The target is the ferric uptake regulation protein from Emticicia: MKDIHYEKAVAKFLIFLEEKGLRKTTERMMMLEEIYSRHDHFDAEDLYKTMVDKKQYVSRATIYNNLEVLLECGLIRKNQFGNNVTKYEKAANFRQHDHLICLDCQQVKEFCDPRLQQIQKMIGEMMKFEITQHDLLLYGHCEKADCENKKVLNN

The starting design is a 64-residue minibinder with three helices: SEREFRELHVDTLEVLQEMAKKGIISEAEYIAKGRTAFAYLQSGNQESLEDLFRELVARLAANR

Computed backbone of the complex, before any changes:
Amino acid sequence: MKDIHYEKAVAKFLIFLEEKGLRKTTERMMMLEEIYSRHDHFDAEDLYKTMVDKKQYVSRATIYNNLEVLLECGLIRKNQFGNNVTKYEKAANFRQHDHLICLDCQQVKEFCDPRLQQIQKMIGEMMKFEITQHDLLLYGHCEKADCENKKVLNN
Amino acid sequence: SEREFRELHVDTLEVLQEMAKKGIISEAEYIAKGRTAFAYLQSGNQESLEDLFRELVARLAANR
């Protein structure tokens, strides 16, 4: 129950719900927990049956709505199979941005540059790799005007 | 892995930043815990960083 990947998903979901003005309902959190306990592909009916079996009563309508929210948040992926069957799975990696970190004030700034995605794709083609993720972390210092730690007192 | 440890550090700072924006923690706590998280990264103390992250998530989940 202390799976760090699940804890990261919880943090991301809670932040997303608040940003969108959506309620953090018990049903949404139960669905997230169930999905992140799985290691398979599933559809809405699979989830419904599993949750009913665990006495976690959530309407089918709620499940469909929450699946759309989780897709938008990037916490699940939608996969299509050759028979027009669509299933979902938890995201193995939900980083959407690269990061700048100030070593003085600990501020984290996000950025997304499509050129990095293009570089990743090109390298995968050249080296014959299926590249599934990248992570760029830049450490440095805010300019004085933007750094709270440096703005107030520097002793 | 080292990469996962650095990713956890970034995730921790992001949560701290969001909690500070929402007034869940003060600016002083944000800076102090951010420095603590970085100290854990520098010393290779992944377990303590994970514990800190779980504490923050629990506090975020409990916030109204």

The site has two main parts. One is the target's N-terminal helix, where Ile4, Val10, Leu14 and Ile15 lie among the charged Glu7, Lys8, Lys12, Glu18 and Glu19, with Lys2 and Lys24 in flanking loops. The other is a group of target strands carrying His99, Ile101, Gln106, Val108 and Leu137, with Arg95 in a nearby loop. The binder's first helix touches both parts, its second reaches the region around target Gln106, and its third runs along the target helix.

Every effect described here is computational, with each outcome decided by an interface score for a predicted structure and not by an assay. Each mutant is made from, and compared with, the best design so far, called the baseline.

## Mutant 1: Q17S+R54E+A61D

Q17S+R54E+A61D scores below the starting design, which remains the baseline. All three original binder residues make hydrogen bonds: Gln17 in the first helix to the backbone of target Val108, Arg54 in the third to the backbone of target Lys2, and Ala61, through its own backbone, to target Lys24. Arg54 also rests against target Ile4 and Glu7.

The mutant cannot be placed reliably on the target, so its contacts are unknown. A glutamate at binder position 54 might be repelled by target Glu7, but the three mutations cannot be judged separately.

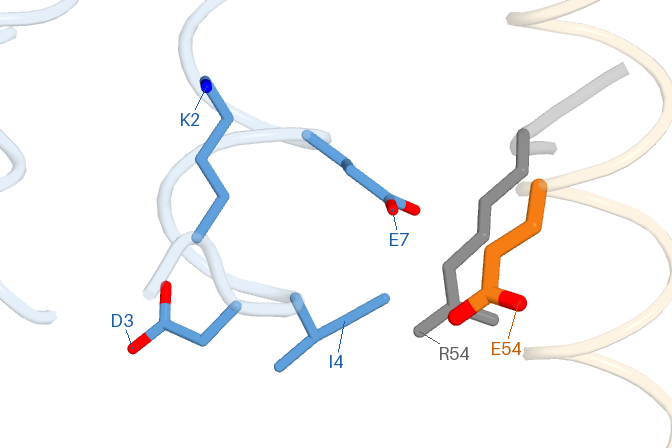
R54E near target Lys2, Ile4 and Glu7, with the old side chain in gray, the new one in orange and the target residues in blue. Dashes in these pictures mark polar contacts in a single prediction; some don't hold up in repeat predictions, and the text doesn't count them.

## Mutant 2: R3E+D11E+N63Y

R3E+D11E+N63Y scores level with the baseline and is not kept. In the binder's first helix, Glu3 gains a hydrogen bond to target Gln133 but sits near the like charge of target Asp135. Binder Asp11 forms salt bridges with target Lys8 and Arg95, whereas the longer Glu11 retains only the one with Lys8. At the end of the third helix, Tyr63 adds a hydrogen bond from its backbone to target Lys24. The gains and losses may cancel.

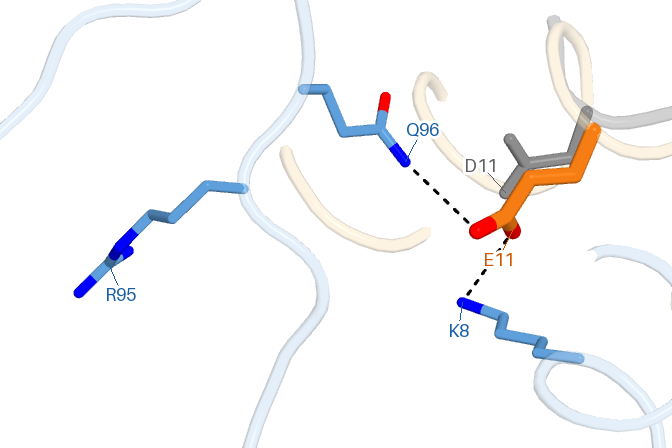
D11E with target Lys8, Arg95 and Gln96.

## Mutant 3: Q17H

With Q17H, the score is about unchanged and the baseline stands. Binder Gln17 hydrogen-bonds to the backbone of target Val108, while His17 finds no lasting partner. That bond therefore appears dispensable, which also makes its loss an unlikely sole explanation for mutant 1.

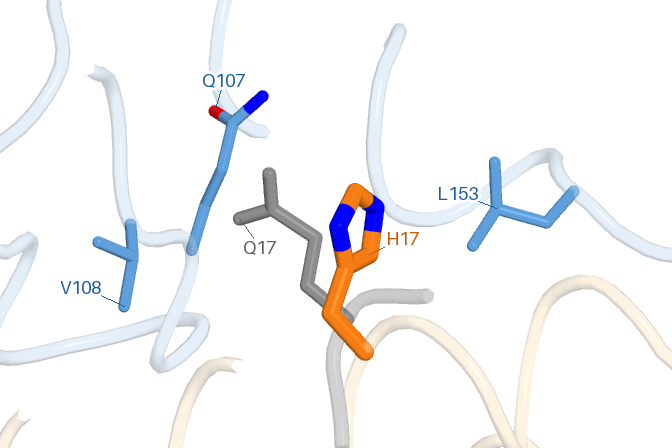
Q17H beside target Gln107 and Val108.

## Mutant 4: E18F

E18F scores far above the baseline and takes its place. The binder's Glu18, in the first helix, lies against target Ile15 with its negative charge close to target Glu19. Phe18 keeps the Ile15 contact and also packs against the target's own Glu18.

The likely benefit is twofold: a repulsion disappears, and a broad nonpolar ring covers the isoleucine. A charged target residue can offer packing surface too, since glutamate has methylene groups beneath its carboxylate.

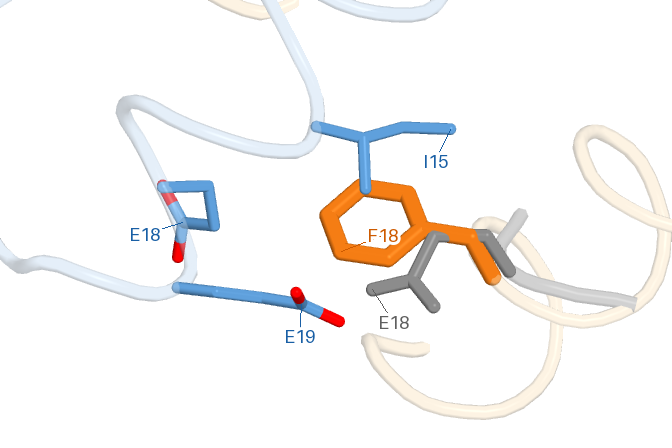
E18F with target Ile15, Glu18 and Glu19.

## Mutant 5: L8W

L8W scores on a par with the new baseline, so Leu8 stays. Either side chain at this first-helix position lies against target Ile4 and Lys8. Elsewhere, binder His9 gains a hydrogen bond to target Tyr139, while binder Glu50 loses touch with target Ile4. The larger ring reaches no new target residue, which may be why its bulk brings no advantage.

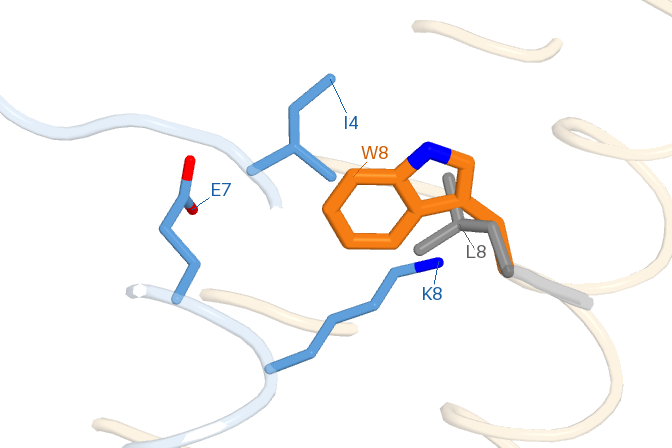
L8W next to target Ile4, Glu7 and Lys8.

## Mutant 6: V10D

V10D scores far below the baseline and is dropped. The binder's Val10, in the first helix, nestles against target Arg95, His99 and Leu137. Asp10 holds none of these contacts. The binder shifts on the target, and its Glu7 loses a backbone hydrogen bond to target Arg95.

Burying a carboxylate means stripping away its water, and that cost probably makes aspartate a poor fit here, even with an arginine nearby.

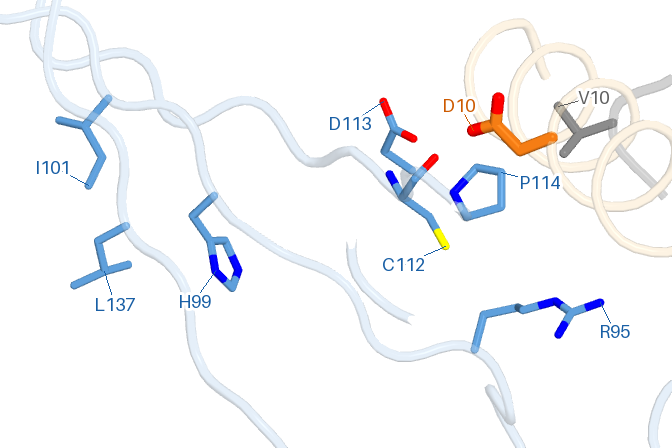
V10D among target Arg95, His99, Ile101 and Leu137.

## Mutant 7: R54Q

The single mutation R54Q scores below the baseline and is not carried forward. Binder Arg54 hydrogen-bonds to the backbone of target Lys2 and contacts target Ile4 and Glu7. Gln54 touches Lys2 and Glu7 but lacks the hydrogen bond. Losing that bond, the Ile4 contact or the positive charge near Glu7 could account for the drop, which occurs despite a new salt bridge between binder Asp51 and target Lys2.

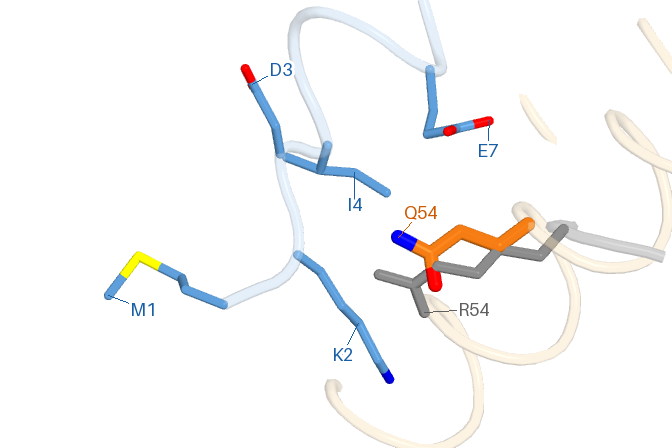
R54Q with target Lys2, Ile4 and Glu7.

## Mutant 8: R35K+F53P+A61I

R35K+F53P+A61I scores far below the baseline, which is retained. Before mutation, Arg35 in the binder's second helix touches target Asn154. In the third helix, Phe53 lies across target Ile4, Glu7 and Lys8, and the backbone of Ala61 bonds to target Lys24.

The prediction gives no dependable arrangement for the mutant complex. Proline is the natural suspect, because it removes the aromatic ring and lacks the amide hydrogen that a helix needs, but it is not tested alone.

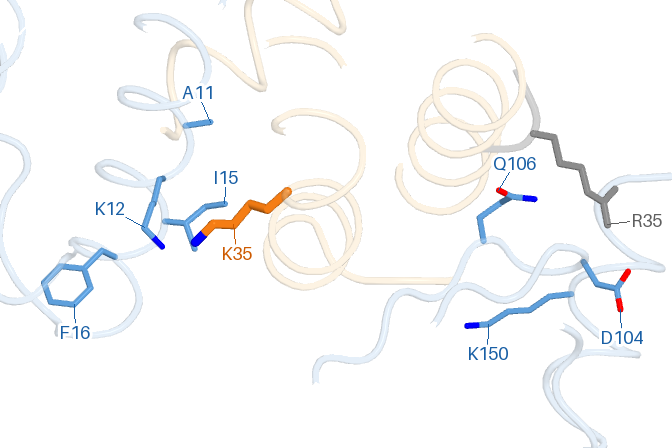
R35K, with the mutant laid onto the earlier design's pose, shown with target Lys12, Ile15, Asp104 and Gln106.

## Mutant 9: K22Y+I31H+R35H

K22Y+I31H+R35H roughly ties with the baseline and is set aside. Binder Tyr22 leans on target Glu18, as Lys22 does. In the second helix, His31 only grazes the target, much like Ile31, and His35 exchanges the contact with target Asn154 for a hydrogen bond to target Gln106. These positions seem fairly tolerant, and the added hydrogen bond brings no net gain.

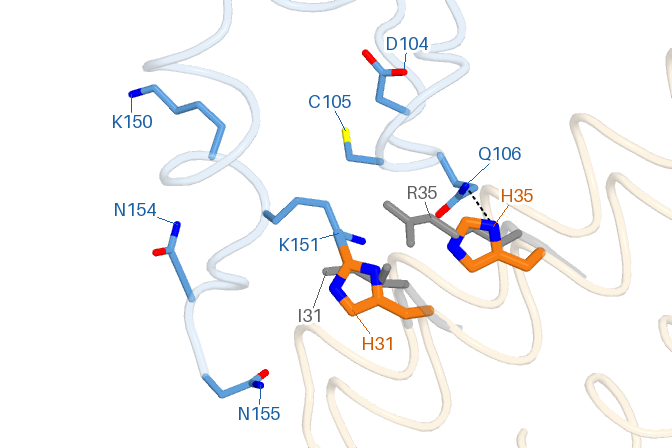
R35H and I31H near target Asp104, Cys105, Gln106 and Asn154.

## Mutant 10: D11L+A32S+F53R

D11L+A32S+F53R scores below the baseline and is discarded. Binder Leu11 touches target Glu7 and Lys8 but cannot reproduce the salt bridges from Asp11 to target Lys8 and Arg95. Binder Arg53 forms a salt bridge with target Glu7 while giving up the phenylalanine's packing against target Ile4 and Lys8. Binder position 32 has no stable contact in either form. The new ion pair apparently fails to repay the losses, though the cost cannot be divided among the mutations.

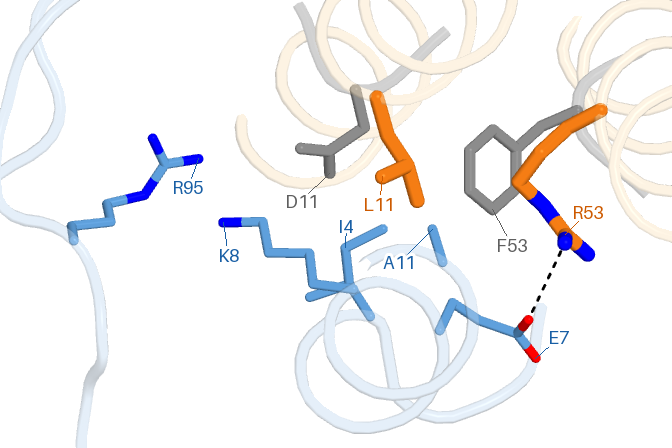
D11L and F53R with target Ile4, Glu7, Lys8 and Arg95.

## Mutant 11: R35Q

R35Q leaves the score about where it is, and the baseline keeps Arg35. Binder Gln35 loses the arginine's contact with target Asn154 and merely brushes target Gln106, while binder His9 picks up a hydrogen bond to target Tyr139. Together with mutant 9, this suggests that little depends on having arginine here.

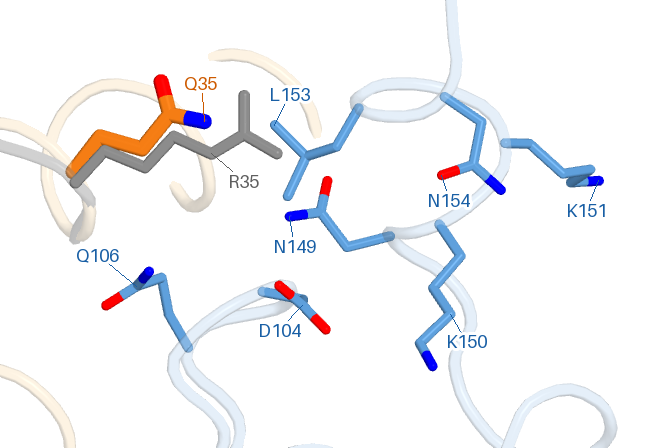
R35Q near target Asp104, Gln106 and Asn154.

## Mutant 12: R35K+V57N+R64Y

The combination R35K+V57N+R64Y scores far below the baseline and is not adopted. Binder Lys35 touches target Gln106 instead of Asn154. In the third helix, Val57 packs against target Val10, whereas Asn57 hydrogen-bonds to the backbone of target Glu7. At the binder's tail, Tyr64 replaces an unengaged arginine, lying against target Leu14, Glu18 and Lys24 and bonding to the backbone of target Glu18 and Leu22.

More contacts evidently need not mean a better design. The lost valine-to-valine packing is a plausible cause, as is binder Arg54 losing its hold on target Lys2 and Ile4, but no mutation is isolated.

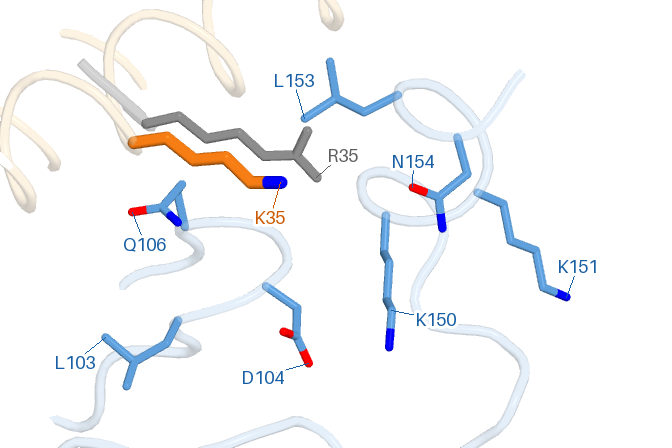
R35K with target Leu103, Asp104, Gln106 and Asn154.

## Mutant 13: R64L

R64L scores above the baseline and is carried forward alongside E18F. Arg64, the binder's last residue, has no consistent contact with the target. Leu64 settles against target Leu14 and Glu18. It probably extends the nonpolar patch that binder Phe18 and Leu60 already form over the target helix.

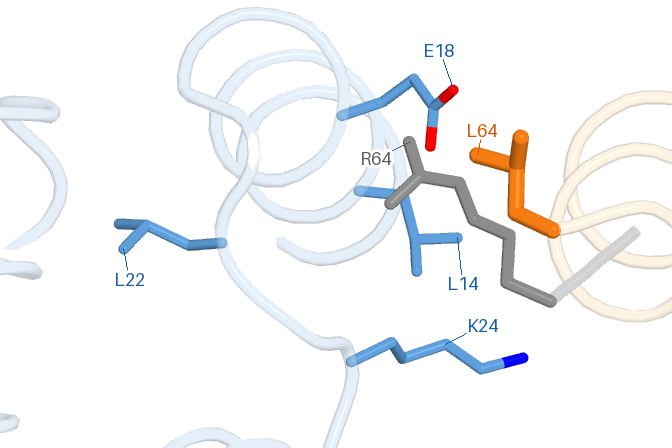
R64L beside target Leu14, Glu18, Leu22 and Lys24.

## Mutant 14: L64F

L64F scores much the same as this baseline, so Leu64 remains. Binder Phe64 keeps the contacts with target Leu14 and Glu18 and also reaches target Lys24. Leucine seems to cover the useful surface already, leaving little for a larger hydrophobic group to add.

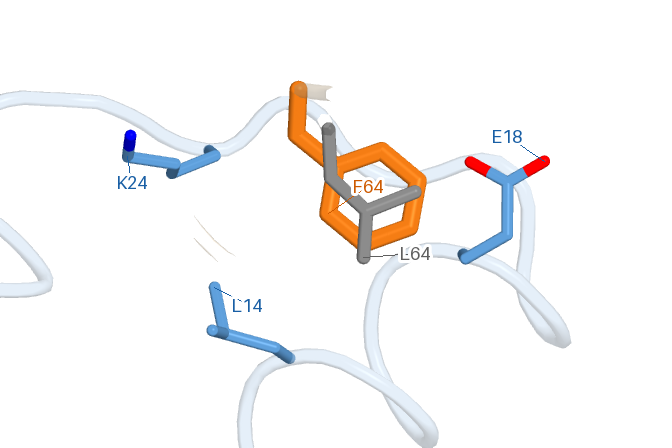
L64F with target Leu14, Glu18 and Lys24.

## Mutant 15: R6S+E14W+R54V

R6S+E14W+R54V scores above the baseline and replaces it. In the binder's first helix, Glu14 hydrogen-bonds to target His99 and touches target Val108, but lies close to the negative target Glu110. Trp14 instead packs against Lys12 and Ile15 on the target helix. Binder Ser6, like Arg6, only skims target Leu137. Binder Val54 gives up the hydrogen bond to target Lys2 yet contacts target Lys2 and Glu7, and binder Asp51 gains a salt bridge to that lysine.

The tryptophan is an attractive explanation, since it echoes E18F in swapping a poorly placed acid for a ring on target Ile15. The contacts around Val54, by contrast, resemble those of the lower-scoring R54Q. Still, the gain can be assigned only to the three mutations together.

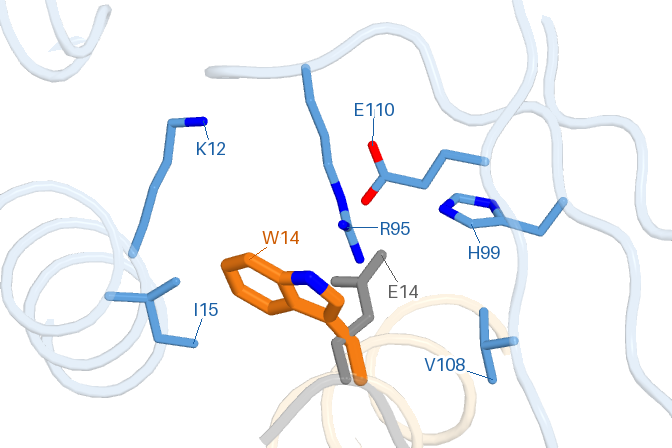
E14W among target Lys12, Ile15, His99, Val108 and Glu110.

## Mutant 16: F18L+R35V+L64Y

F18L+R35V+L64Y scores far below the baseline and is rejected. In the baseline, binder Phe18 spans target Ile15, Glu18 and Glu19, Leu64 rests on target Leu14 and Glu18, and Arg35 hardly meets the target. The mutant has no trustworthy predicted placement, so contacts cannot settle the cause.

Leucine may cover less than the ring it replaces, and valine is less favorable in a helix than arginine. Tyr64 also appears in the low-scoring mutant 12, so its hydroxyl could be unwelcome even though phenylalanine is tolerated.

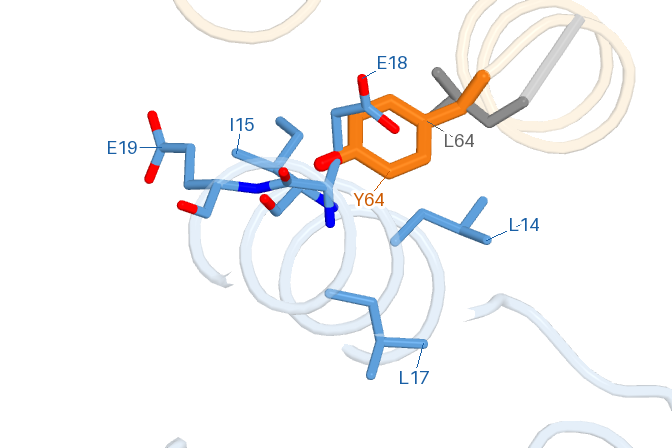
L64Y, with the mutant laid onto the earlier design's pose, near target Leu14, Ile15, Glu18 and Glu19.

## The final design and what the target wants

The best design carries R6S+E14W+E18F+R54V+R64L, scores far above the start and has a confidently predicted interface. Its sequence is: SEREFSELHVDTLWVLQFMAKKGIISEAEYIAKGRTAFAYLQSGNQESLEDLFVELVARLAANL

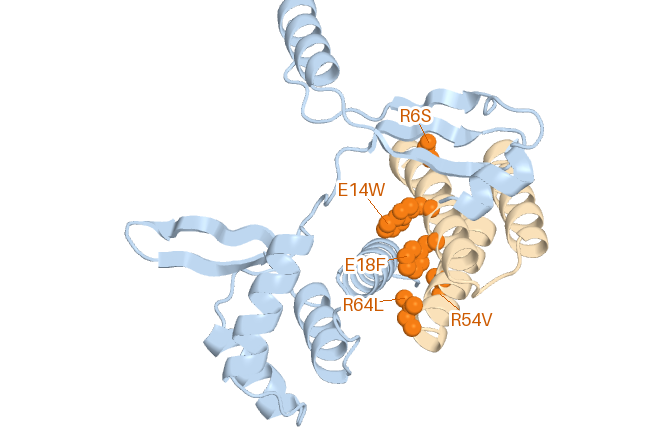
The whole final complex, with the target in pale blue, the binder in pale orange and the side chains that differ from the start as orange spheres.

The predictions favor nonpolar cover over the target helix around Leu14, Ile15 and Glu18. The clearest evidence supports phenylalanine at binder position 18 and leucine or phenylalanine at 64. Tryptophan at 14 fits the same pattern, though it is seen only in combination. Facing target His99 and Leu137, binder position 10 does far better with nonpolar valine than with aspartate.

Less directly, the combined mutants favor keeping binder Asp11 paired with target Lys8 and Arg95, and binder Phe53 and Val57 packed along the target helix. At binder position 54, arginine outscores glutamine, although valine is compatible with the best design. Binder positions 8, 17, 22, 31 and 35 each accept a substitution with little net effect.

The predictions argue against acidic residues at binder positions 10 and 18 and, more tentatively, against proline within the third helix, polar residues at 53 and 57, and tyrosine at 64. Overall, they reward well-placed hydrophobic packing and relief of like-charge repulsion more consistently than extra hydrogen bonds.